The binder covered a mixed surface on a DUF4129 domain-containing protein from Corallococcus. Aromatic and aliphatic side chains from a target helix and nearby loops formed a hydrophobic patch, bordered by acidic and basic residues. All structures and binding outcomes described here came from computation rather than experiment.

Target sequence: MLAGWVVGYWVGGLPSFFVGRYLNNDLRRADPASLRQRLKAEYYISHLILAELGRRGEDLARYEEPILQLLRSESGDQRRHGWASLRYFYPTRAEALADYKHEASAEECRRQVEEVLTRSAG

Starting sequence of the 70-residue minibinder: SVKTLDDFVKLVEDYLKDNGDLSDDAKKFFRDLISDAKNYFAQNNLTELQQQDTLKKVVLIFERKVEEVQ

Computed backbone of the complex, before any changes:
Amino acid sequence: MLAGWVVGYWVGGLPSFFVGRYLNNDLRRADPASLRQRLKAEYYISHLILAELGRRGEDLARYEEPILQLLRSESGDQRRHGWASLRYFYPTRAEALADYKHEASAEECRRQVEEVLTRSAG
Amino acid sequence: SVKTLDDFVKLVEDYLKDNGDLSDDAKKFFRDLISDAKNYFAQNNLTELQQQDTLKKVVLIFERKVEEVQ
């Protein structure tokens, strides 16, 4: 397992530590409802937001839906960042989405996520 | 729009120039941010995608600090 190592898009793990150092006070002061909204609005730091929620002992299952929405986004950039966060923080869900390709069409990405969500609901 | 490290540095330097009454702590924050961003780009072989990701993140840091000090 590549714990602490991020897939090619996340060789910016160093930028993540760098960014975390500067944003630490801001993230630690924000309430959970604000952080939940920021998972989509600031999708490119979603991993830092989830890390902070985890540090507080929050049940991360409650924050999965914004990440799933990123996976269904029309924006390839949002899909890429959402996928990286899902893989790290929601490994069971990521296993269910093993065929997901954030580079595919938005329609295909949405179809794959909806298929898994439908299967999970049954 | 910030597309390069130089764009980011100029953004922050212009802000510092236009806001000379910032506290010493705030000025240090912004100068350290510039220095750390420059060092990170210089010391790593960033792909274009990594550069753009990093630029989004440092712009966010800048914007959040501006919001805090205003």
């Amino acid at each position: 397992m590549l714990a602490g190592w991020v897939v090619g898009y996340w060789v910016g793990g160093l930028p993540s530590f760098f960014v975390g150092r500067y944003l630490n006070n801001d993230l630690r002061r924000a309430d959970p409802a604000s952080l939940r909204q920021r998972l989509k609005a600031e999708y490119y730091i979603s991993h830092l937001i989830l890390a902070e929620l985890g540090r507080r002992g929050e049940d991360l299952a409650r924050y999965e839906e914004p990440i799933l929405q990123l996976l269904r986004s029309e924006s390839g950039d949002q899909r890429r960042h959402g996928w990286a966060s899902l893989r790290y923080f929601y490994p069971t869900r990521a296993e269910a989405l093993a065929d997901y390709k954030h580079e595919a069409s938005a329609e295909e990405c949405r179809r794959q996520v909806e298929e898994v969500l439908t299967r999970s609901a049954g | 729009s910030v597309k390069t490290l130089d764009d980011f540095v100029k953004l922050v330097e212009d802000y510092l120039k236009d806001n000379g009454d910032l506290s010493d702590d705030a000025k240090k924050f912004f100068r350290d941010l510039i220095s750390d961003a420059k060092n990170y780009f210089a010391q790593n072989n960033l792909t274009e995608l990594q550069q753009q990701d990093t630029l989004k993140k440092v712009v966010l840091i800048f914007e959040r600090k501006v919001e805090e000090v205003q």

The binder met this surface with its second and third helices. Each variant was built on and compared with the best design so far, termed the parent sequence.

## Variant 1

L49E+T54V+V58L was predicted to weaken binding. In binder helix 3, Glu49 replaced leucine packing with a salt bridge to target Arg80, Val54 remained peripheral, and Leu58 still rested on target Phe18. Binder Asp53 lost its hydrogen bond to target His81, and binder Ile61 lost contact with target Val19. These losses may have outweighed the new charge pair.

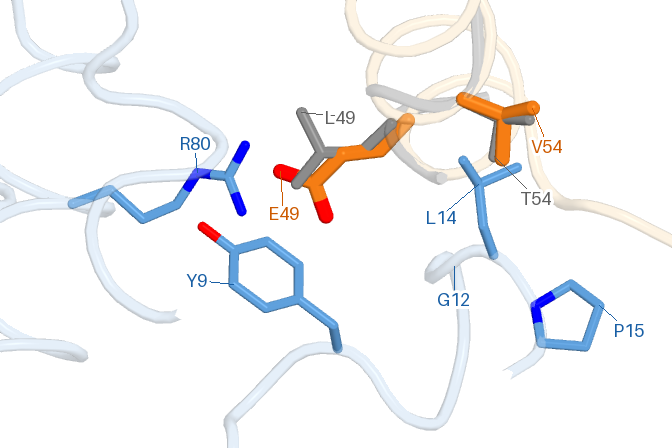
L49E and T54V, with old side chains in gray and new ones in orange, near target Gly12, Leu14, Pro15 and Arg80 in blue. Here and below, any dashes link polar atoms that lie close in one sampled model; only those that persist from model to model count as bonds in the text.

## Variant 2

Against the target, D36S+L60E made for a far worse predicted binder. Binder Asp36 had paired with target Arg21 and hydrogen-bonded to target Tyr22, while binder Leu60 had lain against target Glu42, Tyr44 and Ile45. The variant could not be placed reliably. Serine cannot form the salt bridge, and glutamate would bring negative charge to a partly hydrophobic, already acidic site, so either could have contributed.

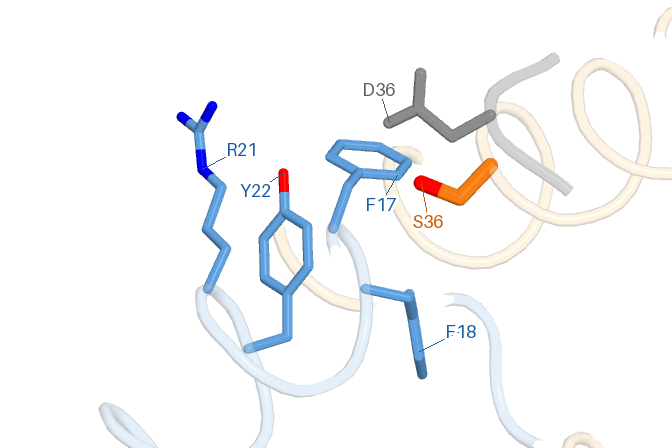
D36S with target Phe17, Phe18, Arg21 and Tyr22.

## Variant 3

The F29I+L33M+K57F variant was modelled as binding far less tightly than the parent sequence. Binder Phe29 and Leu33 had both touched target Tyr22, and binder Lys57 had contacted target Val19 and Tyr44. All the replacements were hydrophobic, suggesting a problem of shape, but no dependable complex emerged to test this.

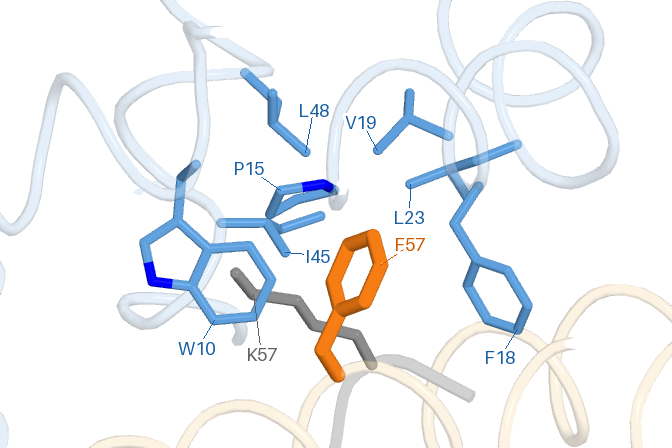
K57F with target Phe18, Val19, Leu23 and Ile45.

## Variant 4

For L49E+L60E versus the parent sequence, computed binding was much weaker. The binder leucines had contacted target Arg80 and the target's Glu42, Tyr44 and Ile45, respectively, and the variant's position was uncertain. The recurrence of L60E in a severe loss suggested that its site disfavored a carboxylate.

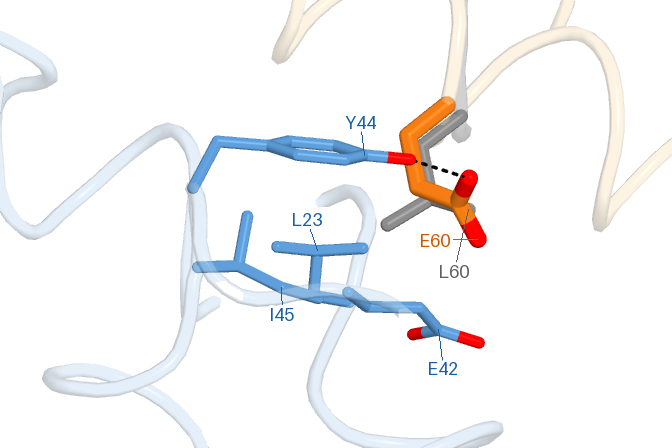
L60E with target Leu23, Glu42, Tyr44 and Ile45.

## Variant 5

According to the prediction, F29M made the binder worse at holding the target. Methionine kept the contact with target Tyr22, but binder Lys57 and Ile61 both lost target Val19, and new hydrogen bonds to the target backbone evidently did not compensate. The rigid ring may have seated the binder better than a flexible chain.

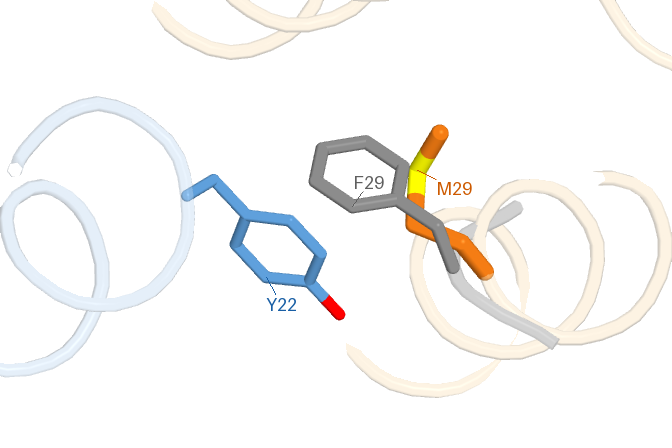
F29M with target Tyr22.

## Variant 6

The Y40F variant was expected to bind more avidly and became the parent sequence. Like tyrosine, phenylalanine in helix 2 lay on target Leu14 and Pro15, and removing the hydroxyl may have suited these nonpolar loop residues. A salt bridge also appeared elsewhere, between binder Glu68 and target Arg29.

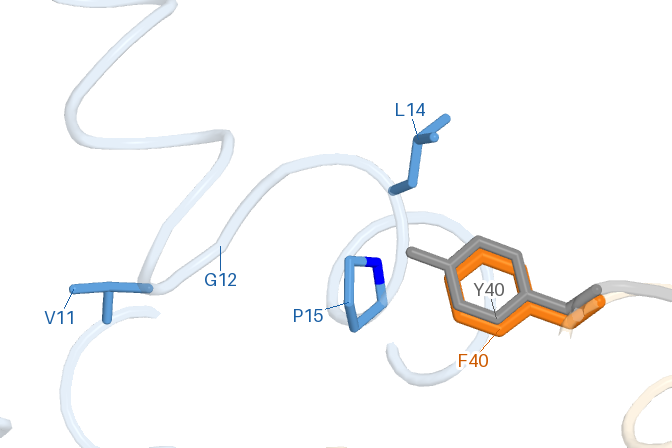
Y40F with target Val11, Gly12, Leu14 and Pro15.

## Variant 7

T54W+K57M weakened predicted binding. Binder Thr54 had only grazed target Pro15, whereas tryptophan reached target Phe18. Methionine at binder position 57 exchanged target Val19, Tyr44 and Ile45 for Phe18 and Leu23, and binder Ile61 also left Val19. The new hydrophobic packing apparently did not repay what was surrendered.

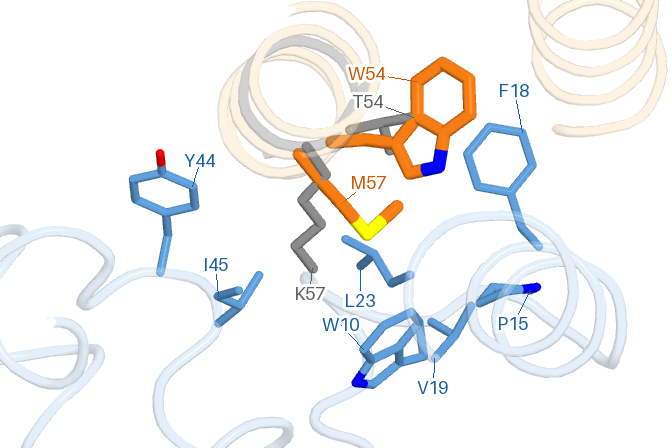
K57M and T54W with target Phe18, Val19, Leu23, Tyr44 and Ile45.

## Variant 8

D32I made for a much worse binder in the model. Binder Asp32 had formed a backbone hydrogen bond with target Tyr22, whereas isoleucine settled on target Phe18. The binder shifted, and its Leu33 lost contact with Tyr22. That loss alone was not a sure explanation, but added hydrophobicity brought no predicted benefit here.

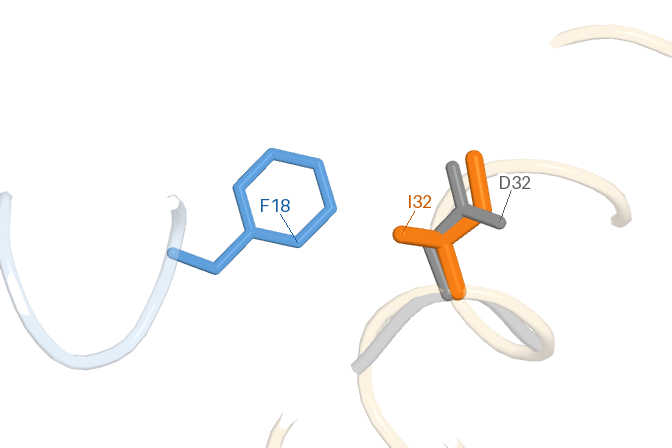
D32I with target Phe18, the old binder superimposed on the new pose.

## Variant 9

The Q50I+R64N variant was predicted to bind far less tightly than the parent sequence. Binder Gln50 had lacked a stable partner, while binder Arg64 had touched target Asp26 and formed a salt bridge with target Glu42. No reliable placement was found. Removing a long, positive side chain from this acidic edge seemed the likelier cause.

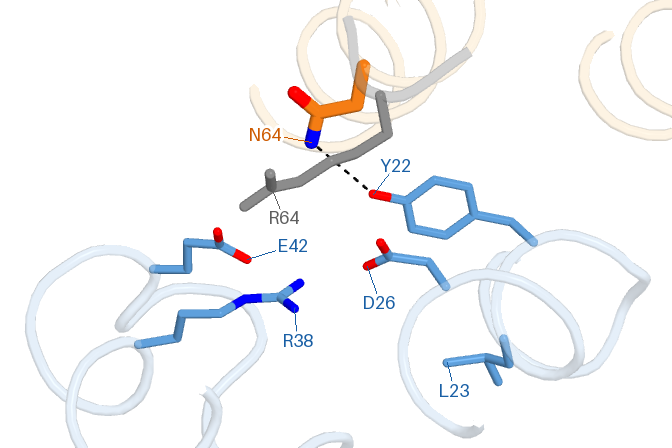
R64N with target Tyr22, Asp26, Arg38 and Glu42.

## Variant 10

Relative to the parent sequence, K56Y+L60V gave much weaker computed binding. Binder Lys56 had lain along target Tyr44 and paired with target Asp77. Tyrosine removed that charge, while valine offered less reach than leucine toward target Glu42, Tyr44 and Ile45. The modelled complex was too uncertain to distinguish these effects.

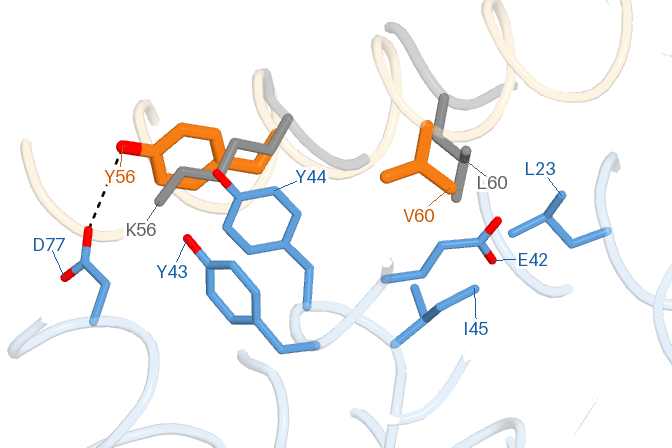
L60V and K56Y with target Glu42, Tyr44, Ile45 and Asp77.

## Variant 11

According to the prediction, L49E+T54Q+K57I made the binder better at holding the target, and all three mutations were carried forward. Binder Glu49 kept leucine's packing on target Arg80 and added a salt bridge, while binder Gln54 skimmed the target loop from Gly12 to Pro15. Binder Ile57 retained target Tyr44 and Ile45, though not Val19, and may have suited them better than charged lysine.

The binder also shifted: its Phe29, Asp32 and Leu33 gained target Phe18, and the latter two released target Tyr22. A similar release had accompanied D32I, so it was not necessarily harmful. No single mutation could be credited.

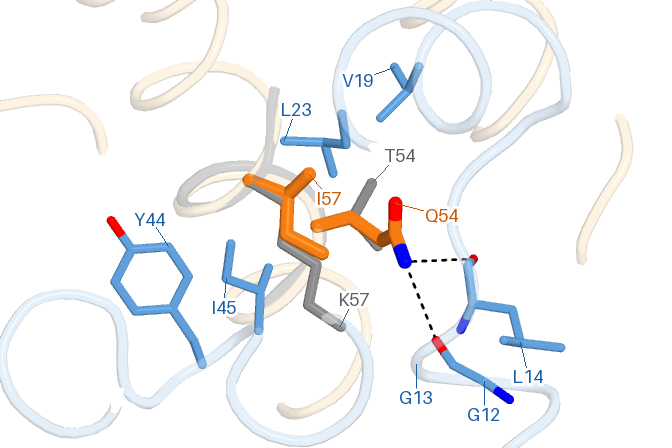
K57I and T54Q with target Gly12, Leu14, Val19, Tyr44 and Ile45.

## Variant 12

The L33I+I57F variant was expected to bind far less avidly than the parent sequence. Binder Leu33 had contacted target Phe18, and binder Ile57 target Tyr44 and Ile45. As in variant 3, no trustworthy arrangement emerged. Phenylalanine may have been too bulky at binder position 57, although position 33 changed on both occasions.

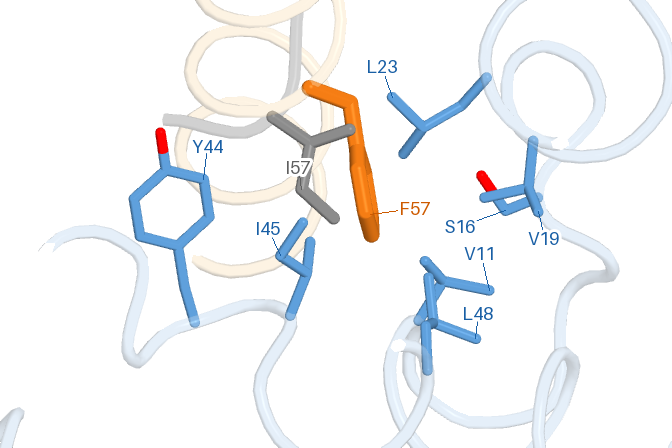
I57F with target Val19, Leu23, Tyr44 and Ile45.

## Variant 13

V58Y+E63K strengthened predicted binding, and both mutations entered the parent sequence. Binder Val58 had scarcely reached target Val19, whereas the larger tyrosine packed against it. Binder position 63 had no persistent target contact before or after. Better filling at position 58 was the simpler explanation, although an indirect effect of the charge reversal remained possible.

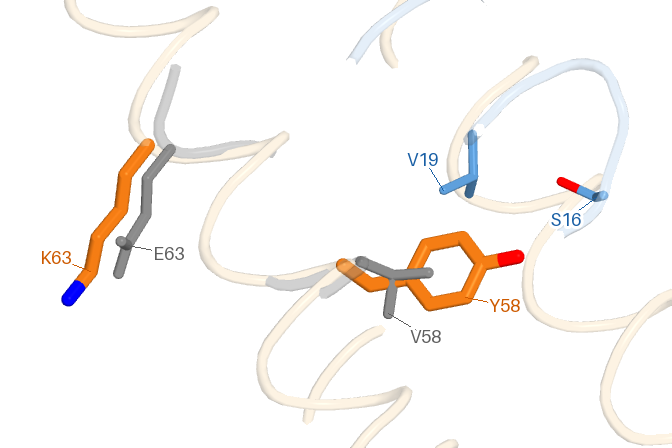
V58Y and E63K with target Ser16 and Val19.

## Variant 14

Against the target, E49Y+Q50L+L60F made for a worse predicted binder. Binder Tyr49 traded the salt bridge with target Arg80 for a hydrogen bond, and binder Leu50 made firmer contact with target Gly12. Binder Phe60 gained target Leu23 but lost Ile45, perhaps because a flat ring fitted this site less well than leucine.

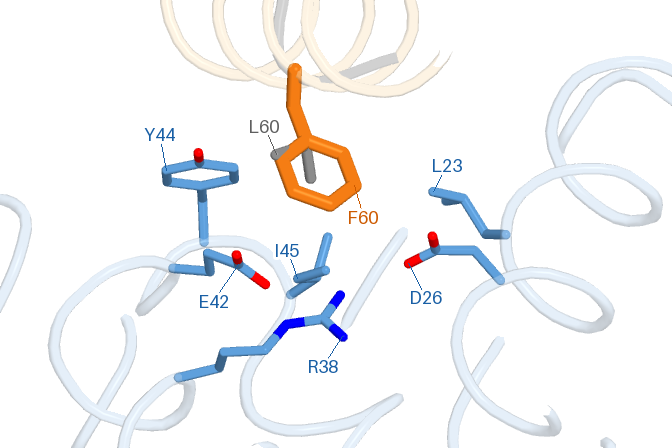
L60F with target Leu23, Glu42, Tyr44 and Ile45.

## Variant 15

The E49Q variant was modelled as binding about as tightly as the parent sequence and was not retained. Glutamine preserved packing against target Arg80 without the salt bridge. This isolated change suggested that the charge pair contributed little, as is common for exposed ion pairs.

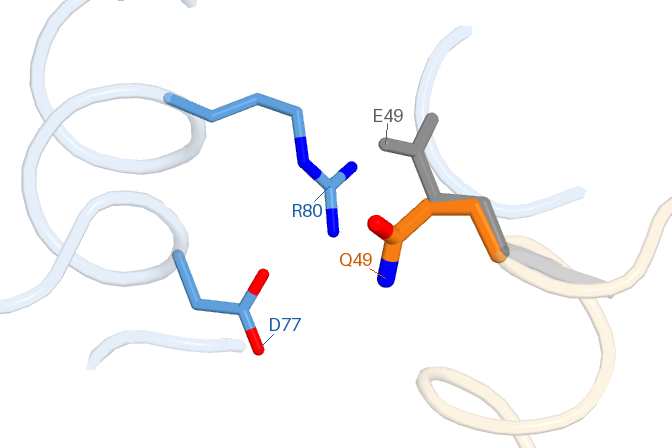
E49Q with target Asp77 and Arg80.

## Variant 16

For L60Y+K65L versus the parent sequence, predicted binding was much weaker. Binder Tyr60 kept leucine's partners, added target Leu23 and hydrogen-bonded to target Arg38 and Glu42. Binder Leu65 rested on target Tyr22, which lysine had only brushed. These gains did not explain the outcome, though crowding or the cost of burying polar groups was possible.

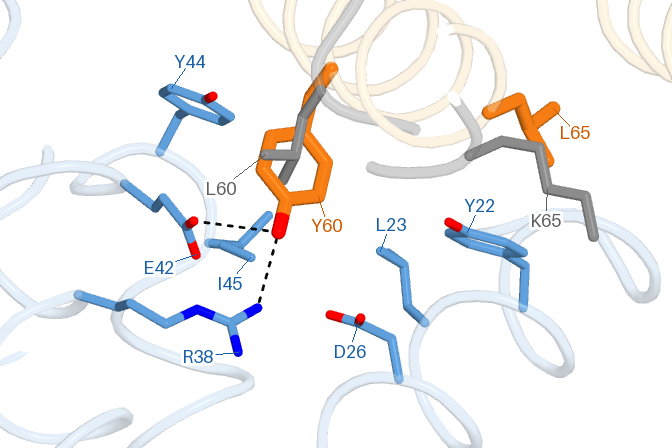
L60Y and K65L with target Tyr22, Leu23, Arg38, Glu42 and Tyr44.

## Final design

Variant 13 was the best overall and was predicted to bind far better than the starting design, with a confidently modelled interface. It carried Y40F+L49E+T54Q+K57I+V58Y+E63K.

Final sequence: SVKTLDDFVKLVEDYLKDNGDLSDDAKKFFRDLISDAKNFFAQNNLTEEQQQDQLKIYVLIFKRKVEEVQ

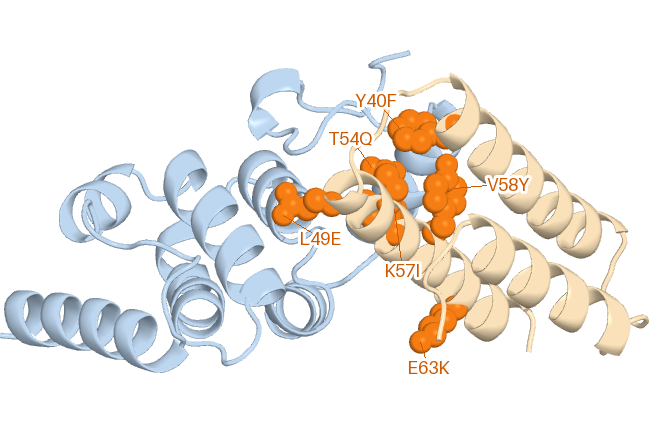
The final complex, with the target in pale blue, the binder in pale orange and side chains that differ from the start as orange spheres.

## Preferences of the target

The predictions favored a hydrophobic center on binder helix 3, with Ile57 and Leu60 against target Tyr44 and Ile45, Tyr58 against target Val19, and Ile61 against target Val19, Tyr22 and Leu23. On helix 2, single mutations supported phenylalanine at position 29, beside target Phe18 and Tyr22, and at position 40, beside target Pro15. Binder Asp32, Leu33 and Asp36 completed the cover of target Phe18.

Around this center, the favored design paired binder Asp53, Lys56, Arg64 and Glu68 with target Arg80, Asp77, Asp26 and Arg29, respectively, although none of these pairs was tested alone. Binder position 49 accepted glutamate or glutamine.

The predictions disfavored isoleucine at binder position 32. With less certainty, because the mutations came in combinations, they also argued against phenylalanine at 57, replacement of Leu33, Asp36, Lys56 or Arg64, and acidic, smaller or aromatic substitutes for Leu60. Side chains that fitted their sites appeared to matter more than added bulk or extra contacts.